Redesigning a minibinder against Hypp4433

The target was the Hypp4433 protein of Branchiostoma lanceolatum, possibly a single domain of it: MNLTLATFHYTASAAKVMECEDPPAMKFKMYHRPGAPFAGIMAYAIMDDTWVEVGWVPEKKKEEVLKMCGGRPERLIVTLKEAYVKRGYSVIKVEAVLAED

The starting design was a 79-residue minibinder: GIELEDVKEYLQMIKDAYAGPIEFTATAIVEDGKEYIVVIVEINGNRYQLKLLEEKYKTDAAFFIDLFNRAEAIIKQNQ

Computed backbone of the complex, before any changes:
Amino acid sequence: MNLTLATFHYTASAAKVMECEDPPAMKFKMYHRPGAPFAGIMAYAIMDDTWVEVGWVPEKKKEEVLKMCGGRPERLIVTLKEAYVKRGYSVIKVEAVLAED
Amino acid sequence: GIELEDVKEYLQMIKDAYAGPIEFTATAIVEDGKEYIVVIVEINGNRYQLKLLEEKYKTDAAFFIDLFNRAEAIIKQNQ
Repeated sequence: MNLTLATFHYTASAAKVMECEDPPAMKFKMYHRPGAPFAGIMAYAIMDDTWVEVGWVPEKKKEEVLKMCGGRPERLIVTLKEAYVKRGYSVIKVEAVLAED
Repeated sequence: GIELEDVKEYLQMIKDAYAGPIEFTATAIVEDGKEYIVVIVEINGNRYQLKLLEEKYKTDAAFFIDLFNRAEAIIKQNQ
């Protein structure tokens, strides 16, 4: 499944993905935004052993992602496919697939 | 300056980030020698206009953050 992350307020941390010599490892986790009625899925880039929030899975795709992974987004193999920085915002595109047992 | 094609890409990211049918129309205009980006938001037959004066923003990041916040507020009003 290919996704464009909702990077909006994470633009600065998302832009750091472009500074890596090699694409960083990516992870999804369930995330409860303060004040939100429902949990979302946050995407992390792992840079220098630090989990850096870079954006969330679009709400249009959330149910499809949860169905793929049985409600456990940490089981997904997330691969960085494209990242670019514009003046004022960042774009991160990933592929998420279920890990084979 | 703010590029209209970048505004359109960013609006598509907003549209994809939320459930429900949302339509955006973006134009660049000049009024009284000042440059604006005008965004029309259509949700459930309701139309809203966001008129953003480009010179108001010290950085392009400030422009896009304000655009997101104002668009999100409209989206939430219609949920």

The binder sat on the target through two helices. On the first, Tyr10, Met13, Ile14 and Ala17 gathered around target Phe8, while Asp6, Glu9, Tyr10 and Met13 lay against target Tyr89. Asp6 formed a salt bridge with target Lys86, Glu9 hydrogen-bonded to target Tyr84 and Tyr89, and Ala17 bonded backbone to backbone with target Glu59. On the second helix, Asp60 paired with target Arg87, Phe64 covered target Gly88 and Tyr89, Phe68 met target Phe8 and His9, and Asn69 hydrogen-bonded to that histidine.

Every structure and every effect on binding described here was computed, not measured. Each round changed the best design so far, called the parent, and was judged against it.

Round 1. Tyr10Val and Ala17Glu made binding far less likely, by the model. No reliable placement emerged. Both original residues had rested on target Phe8, and Tyr10 also on Tyr89. Valine may have been too short to reach these rings, and glutamate would have brought charge to a greasy patch beside the acidic target Glu59.

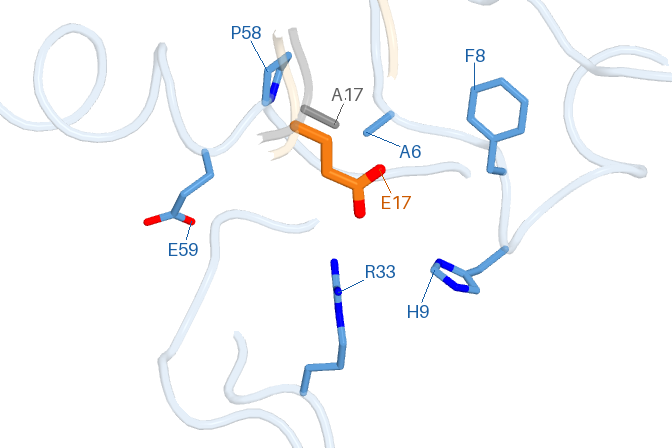
Ala17Glu near target Phe8 and Glu59, with the old side chain gray, the new one orange and target residues blue. In every panel, a dashed line is a polar contact in that particular model; the discussion ignores those that don't recur across predictions.

Round 2. Asp60Asn, Ala61Gln and Phe64Tyr left the score about level, and the parent stayed. Asn60 exchanged the salt bridge with target Arg87 for a hydrogen bond to its backbone. Tyr64 covered the same target residues as phenylalanine had, and Gln61 reached target Thr11. Binder Asp6 and Glu9 gained salt bridges but lost contacts with target tyrosines, so gains and losses may have cancelled.

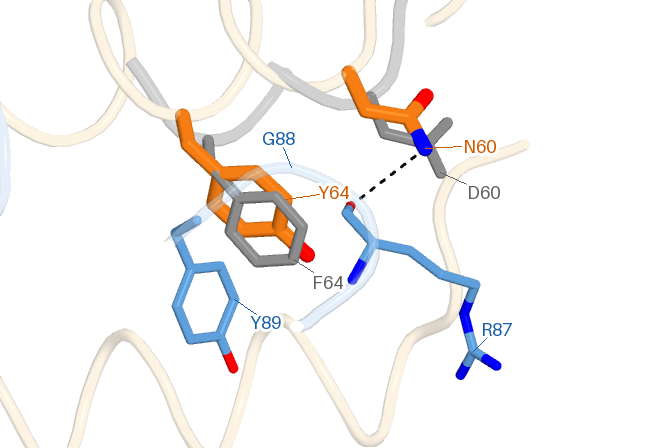
Phe64Tyr and Asp60Asn beside target Arg87, Gly88 and Tyr89.

Round 3. With Glu3Tyr, Asp16Glu, Tyr18Phe and Gly20Ile, the modelled interface improved, and this became the parent. Tyr3 now grazed target Arg87. The other three, at the end of the first helix and in the following loop, stayed in light contact around target Lys60, with Phe18 also brushing Trp56. Such faint contacts did not explain the gain.

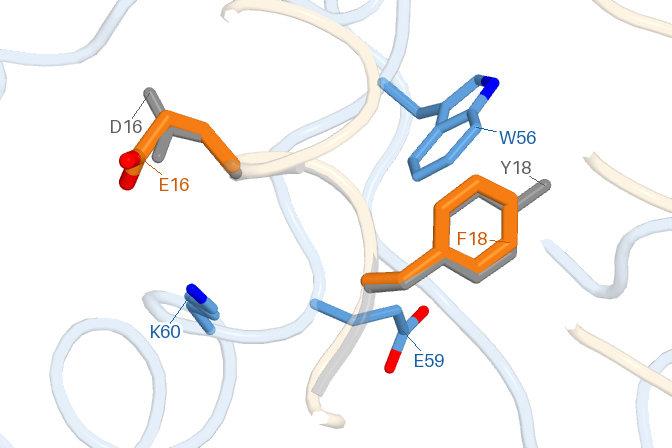
Asp16Glu and Tyr18Phe near target Trp56, Glu59 and Lys60.

Round 4. Glu9Thr, Phe18Leu, Ala19Gln and Phe68Gln gave a far inferior design by the score. The model could not settle on a binding position. Threonine probably lacked the reach for Glu9's hydrogen bonds to target Tyr84 and Tyr89, and glutamine removed a ring from against target Phe8 and His9. The two loop changes, at more peripheral positions, could also have contributed.

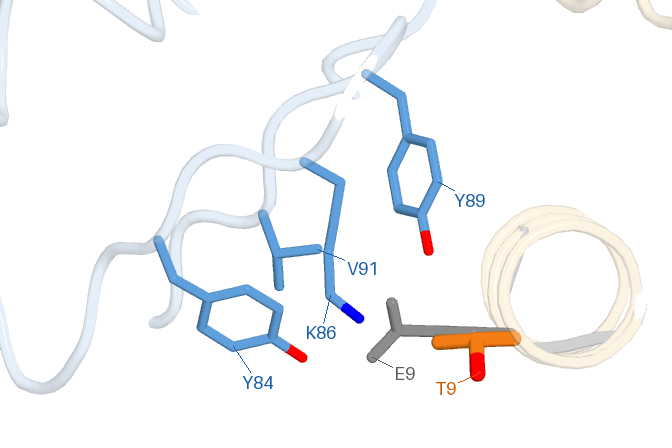
Glu9Thr, overlaid on the parent's pose, with target Tyr84, Lys86, Tyr89 and Val91.

Round 5. Tyr10Phe and Phe18Tyr caused the modelled interface to deteriorate. Phe10 still lay against target Phe8 and Tyr89, and the backbone of Tyr18 gained a hydrogen bond to target Lys60. Binder Asp6 and Glu9 lost some contacts with the target's tyrosines, although Glu9 gained a salt bridge to Lys86. This mixed picture offered no clear cause.

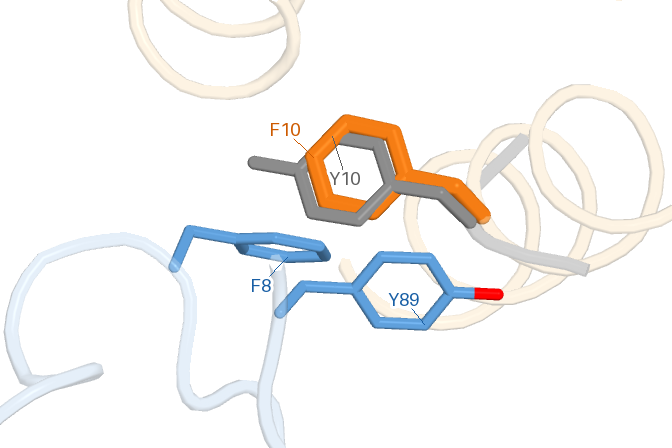
Tyr10Phe beside target Phe8 and Tyr89.

Round 6. Asp60Asn and Phe64Tyr proved superior by the score and were carried forward. Again Asn60 bonded to the backbone of target Arg87, and Tyr64 lay over Gly88 and Tyr89. Binder Asp6 picked up a salt bridge to Arg87, Glu9 gained one to target Lys86, and Phe68 reached target Trp56, while some tyrosine contacts lapsed. Neutralizing position 60 may have freed the arginine to pair with Asp6. Round 2 had differed both in its parent and in including Ala61Gln, so either could account for the contrast.

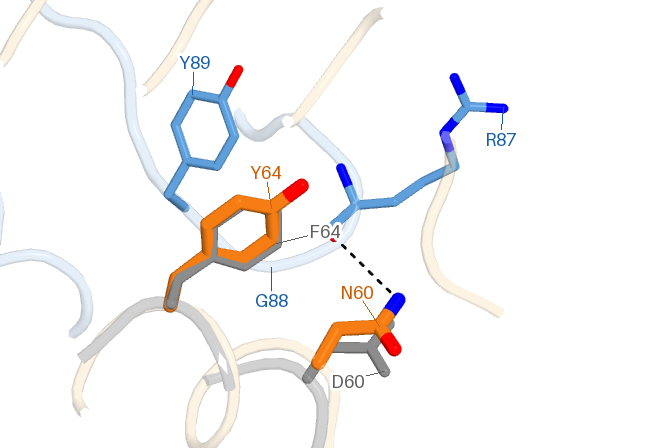
Phe64Tyr and Asp60Asn with target Arg87, Gly88 and Tyr89.

Round 7. After Lys15Ala, Ala17Met, Ala61Phe and Tyr64Phe, the modelled interface deteriorated sharply. Met17 kept its backbone bond to target Glu59 and its contact with Phe8, adding Ala6 and Trp56, while binder Phe68 lost Trp56. Phe61 reached target Thr11, and positions 15 and 64 kept their partners. The bulkier residues may have crowded the interface; extra contacts did not guarantee a better fit.

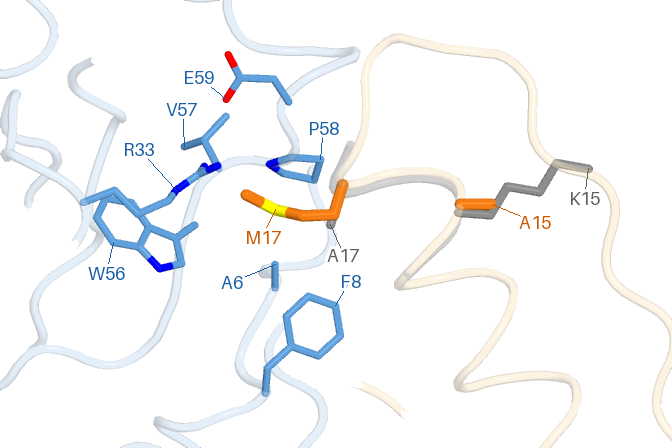
Ala17Met and Lys15Ala, with target residues including Ala6, Phe8, Trp56 and Glu59.

Round 8. Ile20Gln and Ala73Lys made no appreciable difference to the score and were not kept. Position 20 still only skimmed target Lys60, and position 73 had no lasting contact in either form. A new hydrogen bond from the backbone of binder Ala19 to target Glu59 brought no evident benefit.

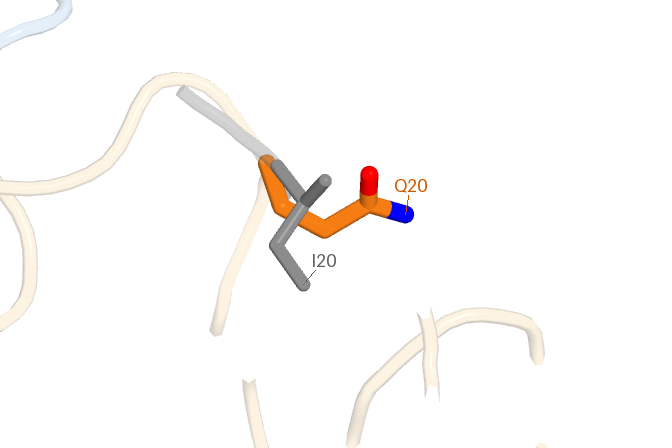
Ile20Gln, with no target residue close enough to be drawn.

Round 9. Ala19Pro and Glu23Ile left the design less likely to bind, by the model. Like alanine, Pro19 only brushed target Glu59 and Lys60, and strand position 23 made no steady contact. The contacts gave no explanation, though proline restricts the backbone and might have disfavored a useful loop shape.

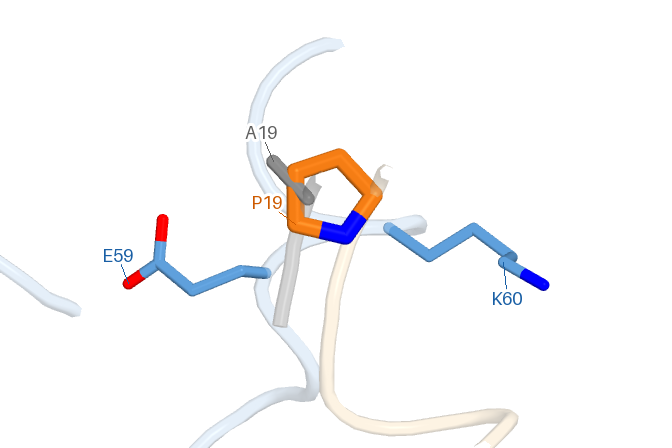
Ala19Pro near target Glu59 and Lys60.

Round 10. Glu5Arg, Lys15Ile, Asn60His and Phe68Arg were together far inferior by the score. No dependable complex was predicted. In the parent, Glu5 had formed a salt bridge with target Arg87, so arginine there would have set like charges together. Arg68 brought charge among target Phe8, His9 and Trp56, and His60 may have disturbed the bond to the Arg87 backbone. Position 15 had been marginal, near target Lys60.

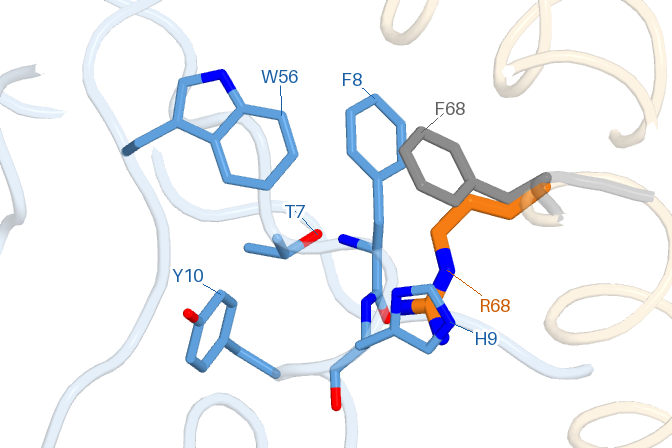
Phe68Arg, overlaid on the parent's pose, near target Phe8, His9 and Trp56.

Round 11. By the model, Asp6Ile, Phe18Glu and Ala19Trp made binding much less likely. The binder's position became uncertain. Isoleucine could not reproduce Asp6's salt bridges to target Lys86 and Arg87, a plausible cause. However, the loop changes also put charge and bulk beside target Glu59 and Lys60.

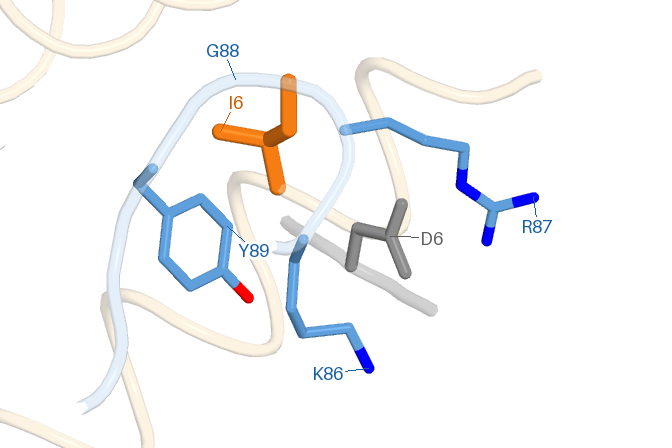
Asp6Ile, overlaid on the parent's pose, with target Lys86, Arg87, Gly88 and Tyr89.

Round 12. Ile20Gln and Ile43Val left the modelled interface essentially unchanged, so the parent remained. Gln20 again only grazed target Lys60, and strand position 43 had no steady target contact. Together with round 8, this suggested that position 20 tolerated either a polar or a hydrophobic side chain.

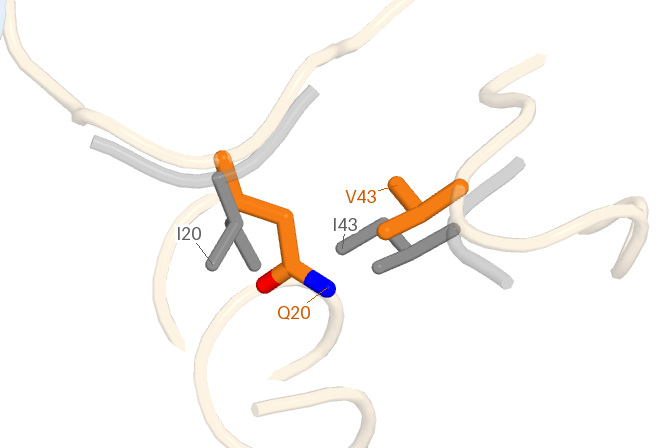
Ile20Gln and Ile43Val, with no target residue near enough to appear.

Round 13. The variant with Tyr3Phe, Met13Ile and Phe18Tyr was inferior by the score. Phe3 still leaned on target Arg87, and Tyr18 remained peripheral. Met13 had spanned target Phe8 and Tyr89, whereas the shorter, branched isoleucine reached only Phe8. That loss may have mattered, though binder Phe68 also lost target Trp56, and Phe18Tyr had featured in the setback of round 5.

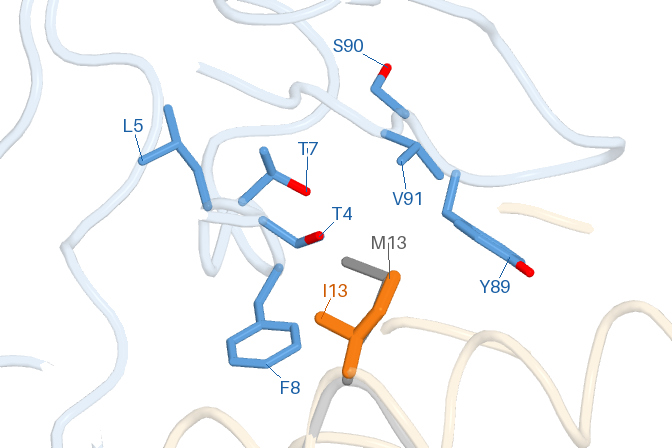
Met13Ile among target residues including Phe8, Tyr89 and Val91.

Round 14. Tyr10Gln and Phe68Arg brought a steep deterioration in the modelled interface. The model found no convincing way to seat the binder. Both replaced rings had lain against target Phe8, with Tyr10 also meeting Tyr89 and Phe68 meeting His9 and Trp56. Flexible polar side chains were probably poor substitutes in this aromatic cluster.

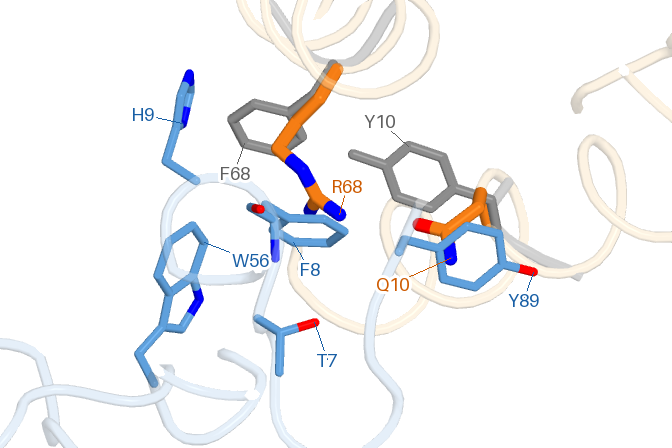
Phe68Arg and Tyr10Gln, overlaid on the parent's pose, near target Phe8, His9, Trp56 and Tyr89.

Round 15. Lys15Ala, Pro21Asp and Asn69Asp made the design more likely to bind, by the model, and it became the parent. The backbones of binder Ala15, Glu16, Phe18 and Ile20 all gained hydrogen bonds to target Lys60. Removing a positive charge and adding Asp21, itself in only light contact, may have helped this turn receive the lysine. Asp69 preserved the hydrogen bond to target His9. Lys15Ala had also appeared in round 7, and no single change could be credited.

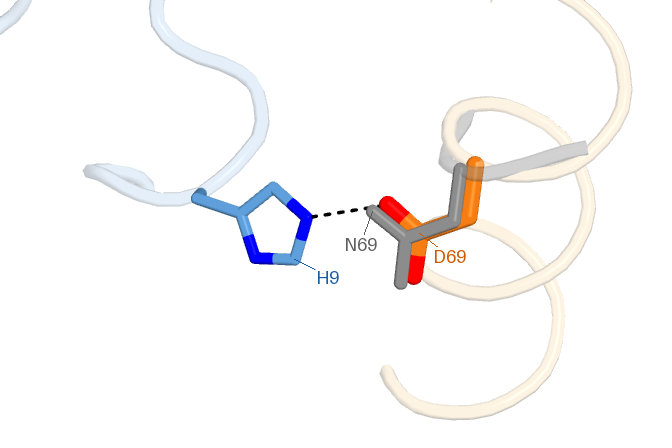
Asn69Asp beside target His9.

Round 16. Tyr3Phe and Tyr10Phe scored about the same as the parent, which was retained. Phe3 rested on target Arg87, while Phe10 kept its contacts with target Phe8 and Tyr89, including the hydrogen bond from its own backbone. Both hydroxyls therefore seemed dispensable, which cast suspicion on Phe18Tyr in round 5 without isolating it.

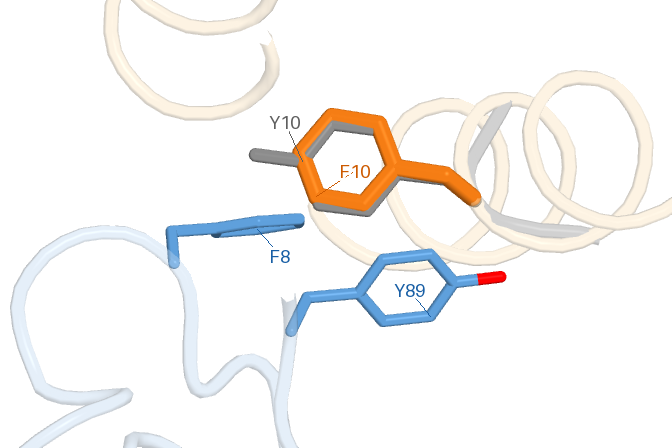
Tyr10Phe with target Phe8 and Tyr89.

The best design came from round 15 and was far superior to the start by the score, with a confidently predicted interface. It carried Glu3Tyr, Asp16Glu, Tyr18Phe and Gly20Ile from round 3, Asp60Asn and Phe64Tyr from round 6, and Lys15Ala, Pro21Asp and Asn69Asp from round 15.

Its sequence was: GIYLEDVKEYLQMIAEAFAIDIEFTATAIVEDGKEYIVVIVEINGNRYQLKLLEEKYKTNAAFYIDLFDRAEAIIKQNQ

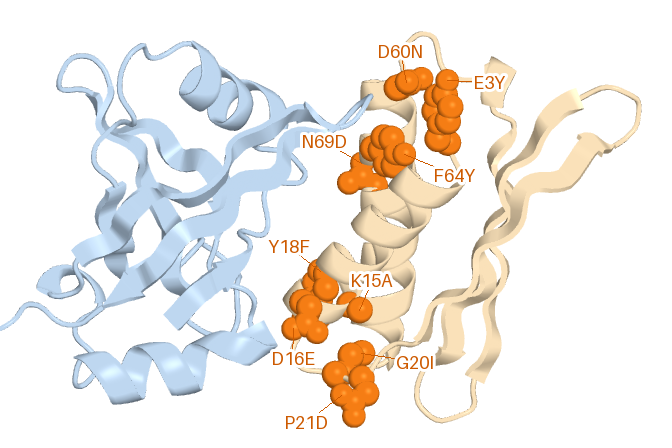
The final complex, with the target pale blue, the binder pale orange and side chains differing from the start as orange spheres.

Because changes came in groups, the lessons for individual positions remained inferences. The predictions favored a hydrophobic cradle for target Phe8 and Tyr89: aromatic rings at binder positions 10, 64 and 68, a long methionine at 13, isoleucine at 14 and a small alanine at 17. Target Lys86 and Arg87 suited acidic partners at binder positions 6 and 9, with a neutral asparagine at 60 bonding to the arginine's backbone. Target His9 accepted a hydrogen bond from asparagine or aspartate at 69, and target Lys60 was best met by the binder's backbone from 15 to 20, with phenylalanine at 18.

The predictions disfavored variants that replaced the rings at 10 or 68 with small or polar residues, enlarged Ala17, removed the acids facing target Lys86 and Arg87, or put proline at 19.